Student: The target is the conjugative transposon protein TcpC from Actinomyces: MCGLAAGDQQVPVQAPVGDITTIAPGVGVPVVDGAGPGIRTGISRCFAHSPTGAVVASANWMKWFSSQQRLPEVITTLMAEGEDRDRLARQVDDGWDGSTTSPVGIKGFKVDVRSSDEVVVTLAVRTGRSSDEGLVSWPVLLRWENGDWKVVAPASNAWGQEPVASVAAGGFTEWNI

The starting antibody Fv is: VH: EVQLVESGGGLVQPGGSLRLSCAASGLTLSDYNMRWVRQAPGKGLEWVSLITKKGRTFYADSVKGRFIISRHNSKNILYLQMNSLRAEDTAVYFCARELWLDEYDVWGQGTAVTVSA VL: DIQLTQSPSFLSASVGDRVTITCRASQGSISFLAWYQQKPGRAPKLLIYATSILESGVPSRFSGSGSGTVFTLTISSLQPEDFATYYCQQGWGKTLTFGQGTKLEIK

Here is the predicted structure of the unmutated complex.
């Protein structure tokens, strides 16, 4: 238990206030006072039990996952237990060569609260070196598990990304990180 | 403008050696994972070697022990030393920049290698 | 290891046709699928990355879809410049692989 208070339970209507902090070489994550991450050594973790905490958790996961830094640890630390996570962990164990990449840019988010313990944060993600033409909608399902927000791996690696024309056209709350 | 230009291909006898070069402009090679990919005449694409931005090297089983990928950071040149060449190494060799999500957005034009007795 | 099998390997079509090329993976993967176009004597050109996102400058008649182990590239109205060989690509590090290619020729 990391001890962060749950805080405000409202769905955020604007970008959380916080900066990108470099927590490991090649890994910059959003740090939002009161929302997390409360633990910044190793894989960043410990988020508030709230919709804002889920937003920050999803962004932290996206930065780690897209950087491919310490990928086995990212999966075991930030992802919810289950068969789909274990399948993903095995694929990484079998195939990942330790190579890393630049993390994707995040341009916005949307929140769908299913329950106090289950939130979908859809991130607007820029991939590659292209500016506006690489914008992707990426739904991230989070479950509150073992005292933290955890990303739920999709069945059959079906993440559900779709192209979007812009942050505005996709209905996202703008967040440039 | 980002460009990759391969050179060093040619005709060589089985058992011979060649060193391919890939000169980069508009990008710093050490910021990216870089690959050599080859294509035999009339065949598909096959990856050959990878050097990560941290300098770790990886090889396809078919070339492991015979080929050496390296780079010269200050010259911004990627190399592929090919030794103990075989007829099945006959191909056009491309260098390519790897990005996130397993994409190769920048390719050179290729350099042809023919291994023939 | 993941193996990618494209179907068909060869396709003859007319300008204006809708064509679909399928890429099947031997197992699901964490990595995303990319599609490349290659004309004779030229380097491959990235068309689609992250399964469905068009690379900058790629015409909107191209589209990609799929999930799990089955992926498709569709050209909604074939143009003369689209006659080429198309490759799917997936995997990462030592497991990176390309499909065997689909050659698209004018009927």
């Amino acid at each position: 238990m990391c001890g962060l208070a749950a805080g405000d339970q409202q769905v955020p209507v604007q970008a959380p206030v916080g900066d990108i902090t470099t927590i490991a070489p090649g890994v910059g994550v959003p740090v939002v006072d009161g929302a997390g991450p409360g633990i910044r050594t190793g894989i960043s973790r410990c988020f508030a039990h709230s919709p804002t905490g889920a937003v920050v958790a999803s962004a932290n996961w996206m930065k780690w996952f897209s950087s491919q830094q310490r990928l086995p640890e990212v999966i075991t630390t930030l992802m919810a237990e289950g068969e789909d996570r274990d399948r993903l962990a095995r694929q990484v164990d079998d195939g990942w060569d330790g190579s890393t990449t630049s993390p994707v840019g995040i341009k916005g988010f949307k929140v769908d609260v299913r329950s106090s313990d289950e939130v979908v944060v859809t991130l607007a993600v820029r991939t590659g070196r292209s500016s506006d033409e690489g914008l992707v909608s990426w739904p991230v399902l989070l479950r509150w598990e073992n005292g933290d927000w955890k990303v739920v791996a999709p069945a059959s690696n079906a993440w559900g990304q779709e192209p979007v024309a812009s942050v505005a056209a996709g209905g996202f709350t703008e967040w440039n990180i | 403008e980002v460009q990759l230009v391969e050179s060093g291909g040619g005709l060589v006898q089985p058992g011979g050696s060649l060193r391919l070069s890939c000169a980069a402009s508009g990008l710093t090679l050490s910021d990216y994972n870089m690959r050599w990919v080859r294509q035999a005449p009339g065949k598909g694409l096959e990856w050959v070697s990878l050097i990560t931005k941290k300098g770790r090297t990886f090889y396809a089983d078919s070339v492991k022990g015979r080929f050496i990928i390296s780079r010269h950071n200050s010259k911004n040149i990627l190399y592929l030393q090919m030794n103990s060449l075989r007829a099945e190494d006959t191909a056009v060799y491309f260098c390519a920049r790897e990005l996130w999500l397993d994409e190769y957005d920048v390719w050179g034009q290729g350099t042809a290698v023919t291994v023939s007795a | 290891d993941i193996q990618l099998t494209q179907s068909p390997s060869f396709l003859s079509a007319s300008v204006g046709d809708r064509v679909t090329i399928t890429c099947r993976a031997s197992q699901g993967s964490i990595s995303f699928l990319a599609w490349y176009q290659q004309k004779p004597g030229r380097a491959p050109k990235l068309l689609i990355y992250a399964t469905s996102i068009l690379e900058s400058g790629v015409p909107s008649r191209f589209s990609g879809s799929g999930s799990g182990t089955v992926f498709t590239l569709t050209i909604s109205s074939l143009q003369p410049e689209d006659f080429a060989t198309y490759y799917c690509q997936q995997g990462w590090g030592k497991t990176l692989t390309f499909g065997q290619g689909t050659k698209l020729e004018i009927k």

Tutor: Every structure and binding outcome here is a computed prediction, and nothing has been measured.

Student: Numbering each chain sequentially, what is your verdict on F to L at heavy-chain position 58: a help, a hindrance, or neither?

Tutor: A predicted hindrance. F58, in CDR-H2, rests against the target's D97, and with leucine no reliable binding pose emerges. The flat ring probably offers that target loop a surface that a smaller, branched side chain cannot.

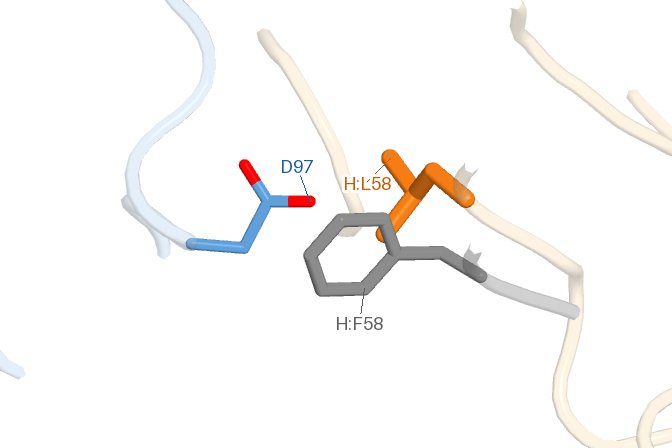
F to L at heavy-chain position 58 beside target D97, with the old side chain gray, the new one orange and target residues blue. Dashes in these pictures mark polar contacts in a single prediction; some don't hold up in repeat predictions, and the text doesn't count them.

Student: Would L to F at heavy-chain position 101 be a gain or a loss for binding?

Tutor: Neither, by prediction. This CDR-H3 leucine has no consistent contact with the target. Phenylalanine reaches target S66 and Q68, but heavy-chain W100 lets go of target S66 and light-chain F32 of target Q161. The changes may cancel, and the parent sequence stays.

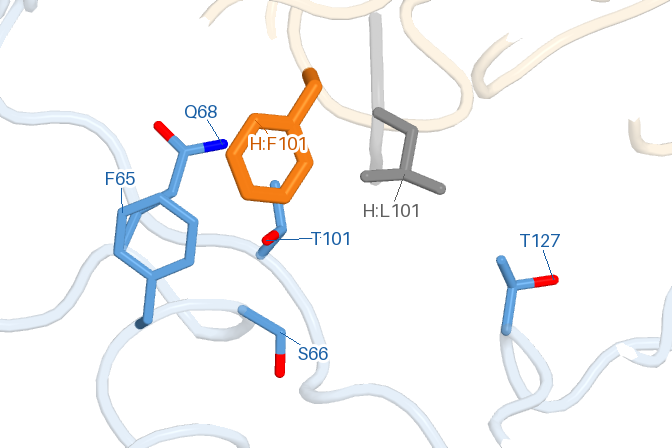
L to F at heavy-chain position 101, with target F65, S66, Q68 and T101.

Student: Is the mutant with W to V at light-chain position 92 a worse binder than the parent sequence?

Tutor: Yes, it is predicted to be worse. W92, in CDR-L3, lies against target Q68, L71, V92 and W96, a largely hydrophobic patch. The valine mutant cannot be placed with confidence, presumably because valine is too small to span what the indole ring covers.

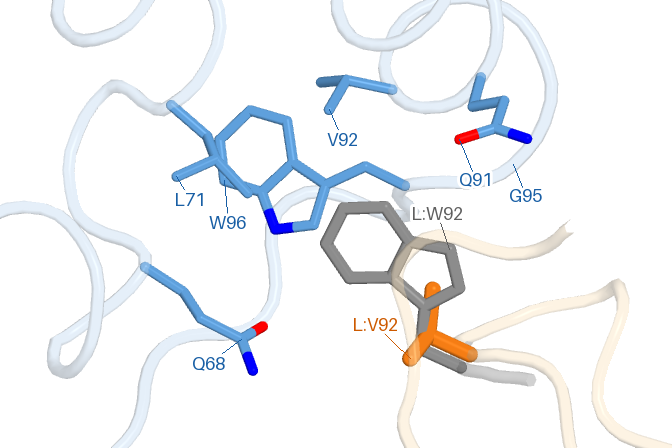
W to V at light-chain position 92, overlaid on the parent pose, with target Q68, L71, V92 and W96.

Student: How would L to E at heavy-chain position 101 change engagement with the target?

Tutor: It is expected to weaken it. Leucine has no lasting contact to lose, yet glutamate leaves the pose uncertain. Since uncharged phenylalanine is tolerated, the cost may come from bringing a charge near the hydrophobic surface around target V104 and W138.

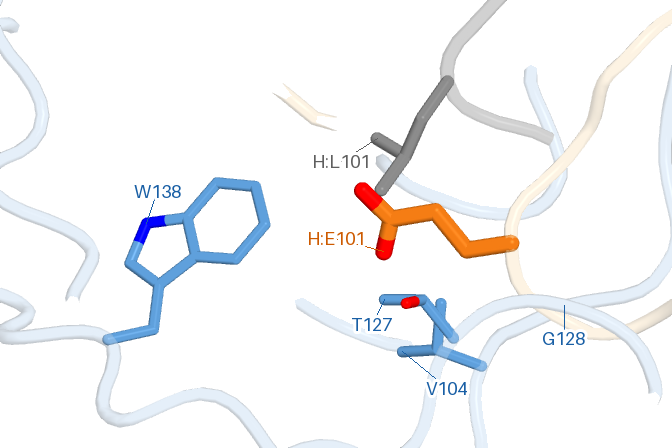
L to E at heavy-chain position 101, overlaid on the parent pose, with target V104, T127, G128 and W138.

Student: Does L to I at light-chain position 54 help, hinder, or do neither?

Tutor: Neither, really, in the predictions. L54, in CDR-L2, only grazes target E133, and isoleucine makes no regular contact. A hydrogen bond from the light-chain I30 backbone to target Q91 disappears without evident cost. A similar side chain at the edge seems to matter little, and the mutation is not kept.

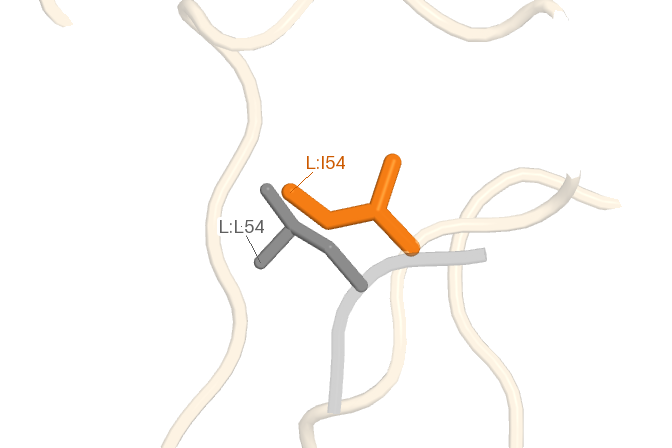
L to I at light-chain position 54, with no target residue near enough to draw.

Student: Is F to Q at light-chain position 32 a gain or a loss?

Tutor: A predicted loss. F32, in CDR-L1, sits against target W138, W159 and Q161, whereas the glutamine mutant has no dependable pose. A flexible polar amide is probably a poor substitute for an aromatic ring beside tryptophans.

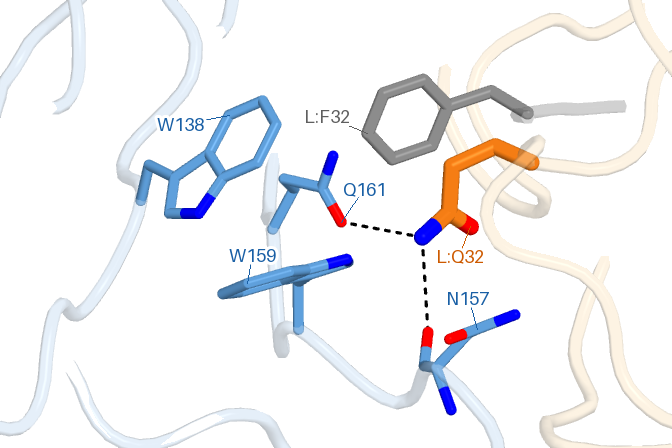
F to Q at light-chain position 32, with target W138, W159 and Q161.

Student: Does N to Q at heavy-chain position 33 make binding worse?

Tutor: No, the two are computed to be comparable. N33, in CDR-H1, hydrogen bonds to the backbone of target T100, while the longer glutamine just brushes target S99. Light-chain S52 picks up target P163, and heavy-chain W100 loses target S66. That hydrogen bond appears dispensable, but with no gain, N33 stays.

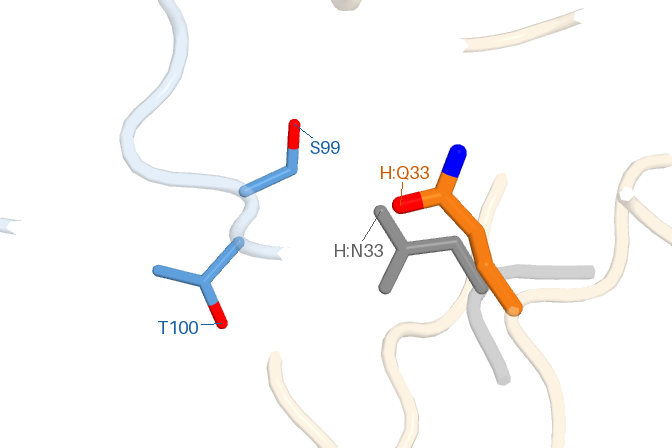
N to Q at heavy-chain position 33, with target S99 and T100.

Student: What would S to G at light-chain position 29 do to engagement?

Tutor: Weaken it, according to the prediction. S29, in CDR-L1, hydrogen bonds through its backbone to target N157, and the glycine mutant finds no convincing pose. Glycine could make the same bond, so the contacts alone don't explain this. Its flexibility may loosen the loop.

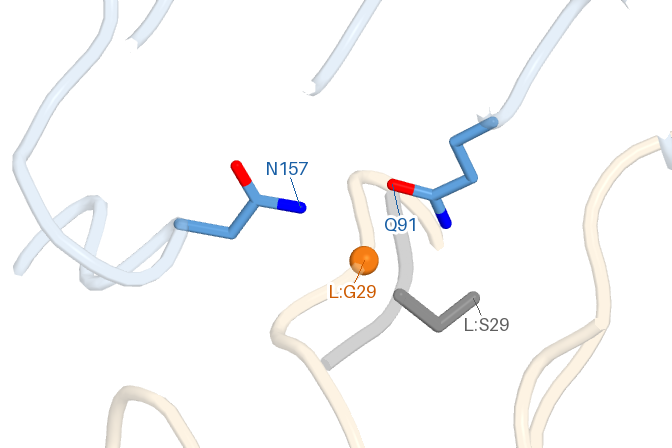
S to G at light-chain position 29, with target Q91 and N157.

Student: What is your verdict on L to Y at heavy-chain position 101?

Tutor: A large predicted help, and this mutant becomes the parent sequence. Where leucine has no steady partner, tyrosine packs against target S66, Q68 and T101 and hydrogen bonds to the backbone of target F65 and S66. Phenylalanine reaches much the same spot without benefit, so the hydroxyl is the likely difference, anchoring the ring to a target helix.

The neighbors adjust too. Heavy-chain K53 and W100 gain hydrogen bonds to the target backbone at T100 and S102 respectively, and heavy-chain T52 shifts from target S99 to D97. Heavy-chain W100 gives up target S66, and light-chain I30 its hydrogen bond to target Q91.

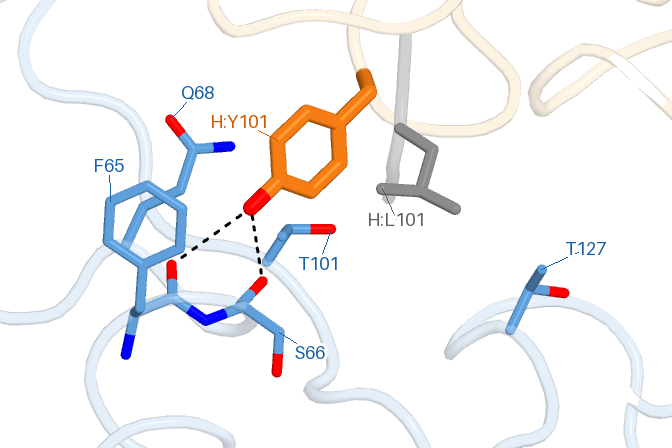
L to Y at heavy-chain position 101, with target F65, S66, Q68 and T101.

Student: Would T to Y at light-chain position 95 be a gain or a loss?

Tutor: A large loss, as modelled. In the current parent sequence, this CDR-L3 threonine has no persistent target contact, and tyrosine leaves no trustworthy pose. Lost contacts cannot account for that. The bulky ring may crowd target D94 and G95 or disturb its own loop.

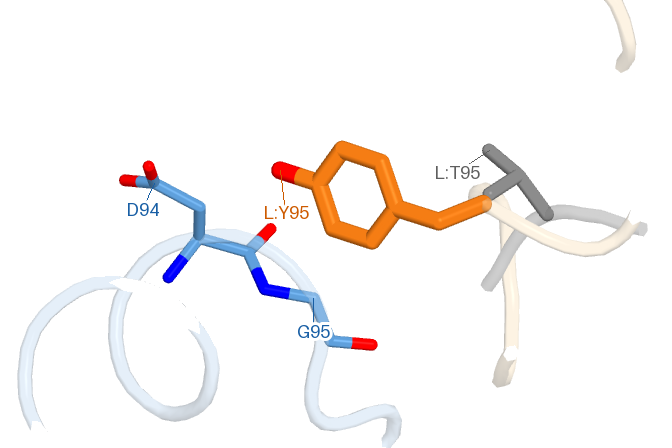
T to Y at light-chain position 95, overlaid on the parent pose, with target D94 and G95.

Student: Is the mutant with Y to K at light-chain position 49 worse than the parent sequence?

Tutor: Yes, far worse in the prediction. This framework tyrosine only skims target T127 and E133, yet with lysine the pose is unresolved. Such light contact hardly explains the drop. The ring may support nearby binder loops, or a positive charge may be unwelcome near target R129.

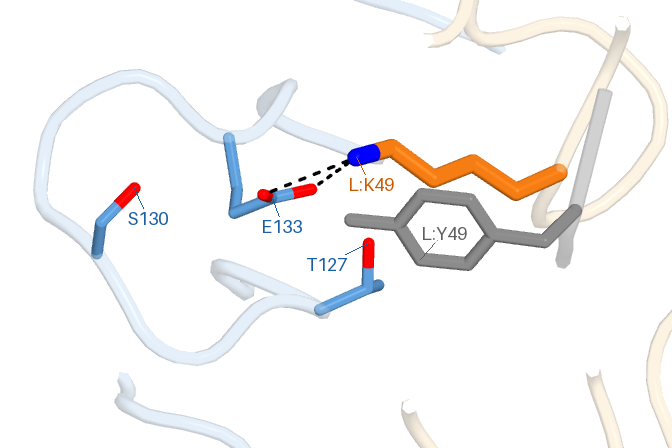
Y to K at light-chain position 49, with target T127, S130 and E133.

Student: How would F to D at light-chain position 32 change engagement?

Tutor: It is predicted to weaken it greatly. F32 still lies against target W138, and aspartate yields no credible pose. As with glutamine, the aromatic surface is gone, and burying a charge beside tryptophan probably adds to the cost.

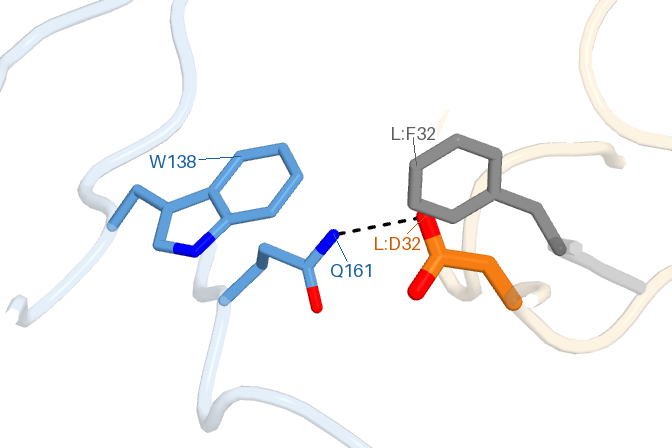
F to D at light-chain position 32, with target W138 and Q161.

Student: Is D to N at heavy-chain position 105 a help, a hindrance, or neither?

Tutor: A major predicted hindrance. D105, in CDR-H3, makes only glancing contact with target R129, and the asparagine mutant settles into no clear pose. The shape is almost unchanged, which points to the negative charge. It may attract that arginine or help hold the binder's loop in shape.

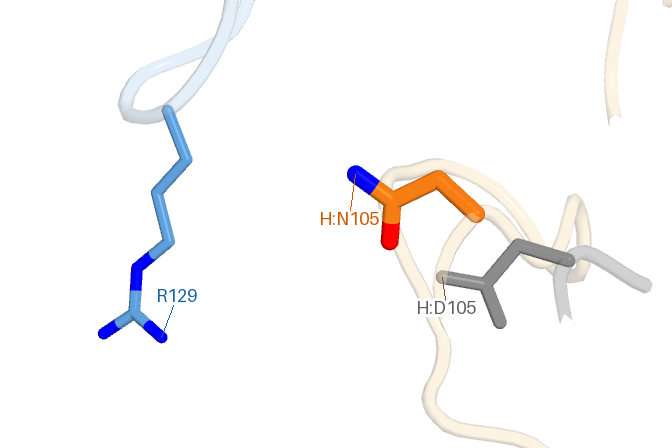
D to N at heavy-chain position 105, with target R129.

Student: Gain or loss for T to N at light-chain position 51?

Tutor: A predicted gain, and the mutation joins Y101 in the parent sequence. In CDR-L2, threonine and asparagine alike scarcely touch target Q161. The change shows up at light-chain framework S67, which trades packing against target A158 for a hydrogen bond to the backbone of target G160. The benefit is probably indirect, through how this edge of the light chain sits.

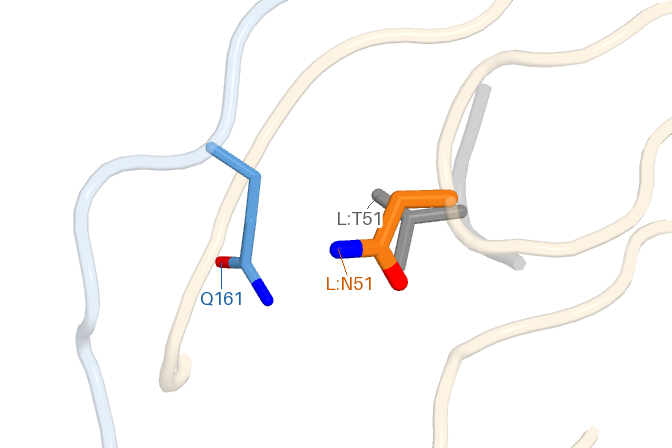
T to N at light-chain position 51, with target Q161.

Student: Does F to I at heavy-chain position 58 bind worse than the parent sequence?

Tutor: Yes, it is expected to. Isoleucine fails to maintain the ring's contact with target D97. Heavy-chain W100 loses target G128 and R129, and heavy-chain Y101 loses its hydrogen bond to target S66. Like charges also approach each other: heavy-chain R97 nears target R129, and heavy-chain D102 nears target D97. A new hydrogen bond from light-chain Y49 to target T127 apparently cannot compensate. Together with the leucine result, this suggests that the ring helps seat the heavy chain.

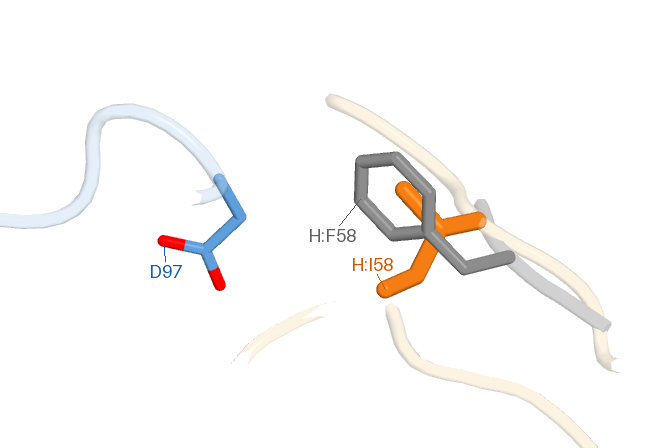
F to I at heavy-chain position 58, with target D97.

Student: Which design comes out best overall?

Tutor: The one with L to Y at heavy-chain position 101 and T to N at light-chain position 51. It has a confidently modelled interface and is predicted to bind far better than the starting antibody: VH: EVQLVESGGGLVQPGGSLRLSCAASGLTLSDYNMRWVRQAPGKGLEWVSLITKKGRTFYADSVKGRFIISRHNSKNILYLQMNSLRAEDTAVYFCARELWYDEYDVWGQGTAVTVSA VL: DIQLTQSPSFLSASVGDRVTITCRASQGSISFLAWYQQKPGRAPKLLIYANSILESGVPSRFSGSGSGTVFTLTISSLQPEDFATYYCQQGWGKTLTFGQGTKLEIK

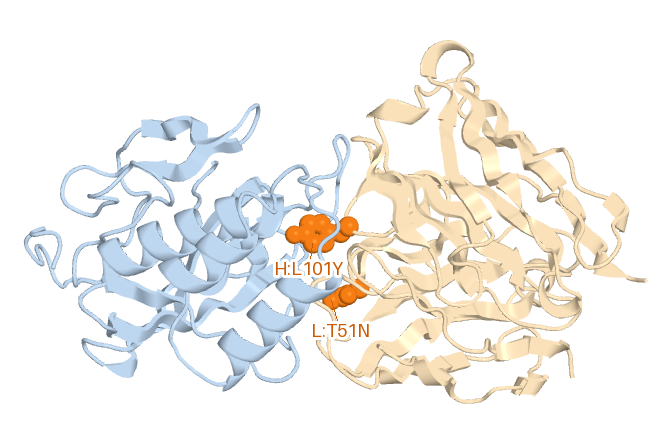
The final complex, with the target pale blue, the binder pale orange and the side chains that differ from the start as orange spheres.

Student: So what does this target want from a binder?

Tutor: The predictions favor aromatic side chains at the main contacts: light-chain W92 on the patch around target L71, V92 and W96, light-chain F32 on target W138, and heavy-chain F58 on target D97. Heavy-chain position 101 does best with tyrosine, whose hydroxyl can reach the target backbone at F65 and S66. Heavy-chain W100 also makes broad contact, including target V104 and T127, though no mutation tests it.

Acidic side chains appear to suit target R129, which forms salt bridges with heavy-chain E103 and light-chain E55 in the final model. The predictions also favor keeping heavy-chain D105 and light-chain S29 and Y49, and using asparagine at light-chain position 51. Conservative changes at heavy-chain position 33 and light-chain position 54 make little difference.

They disfavor replacing the contact rings with smaller aliphatic or polar side chains, putting an acid at heavy-chain position 101 or light-chain position 32, and adding a bulky ring at light-chain position 95. Even a residue with little direct contact can be costly to change.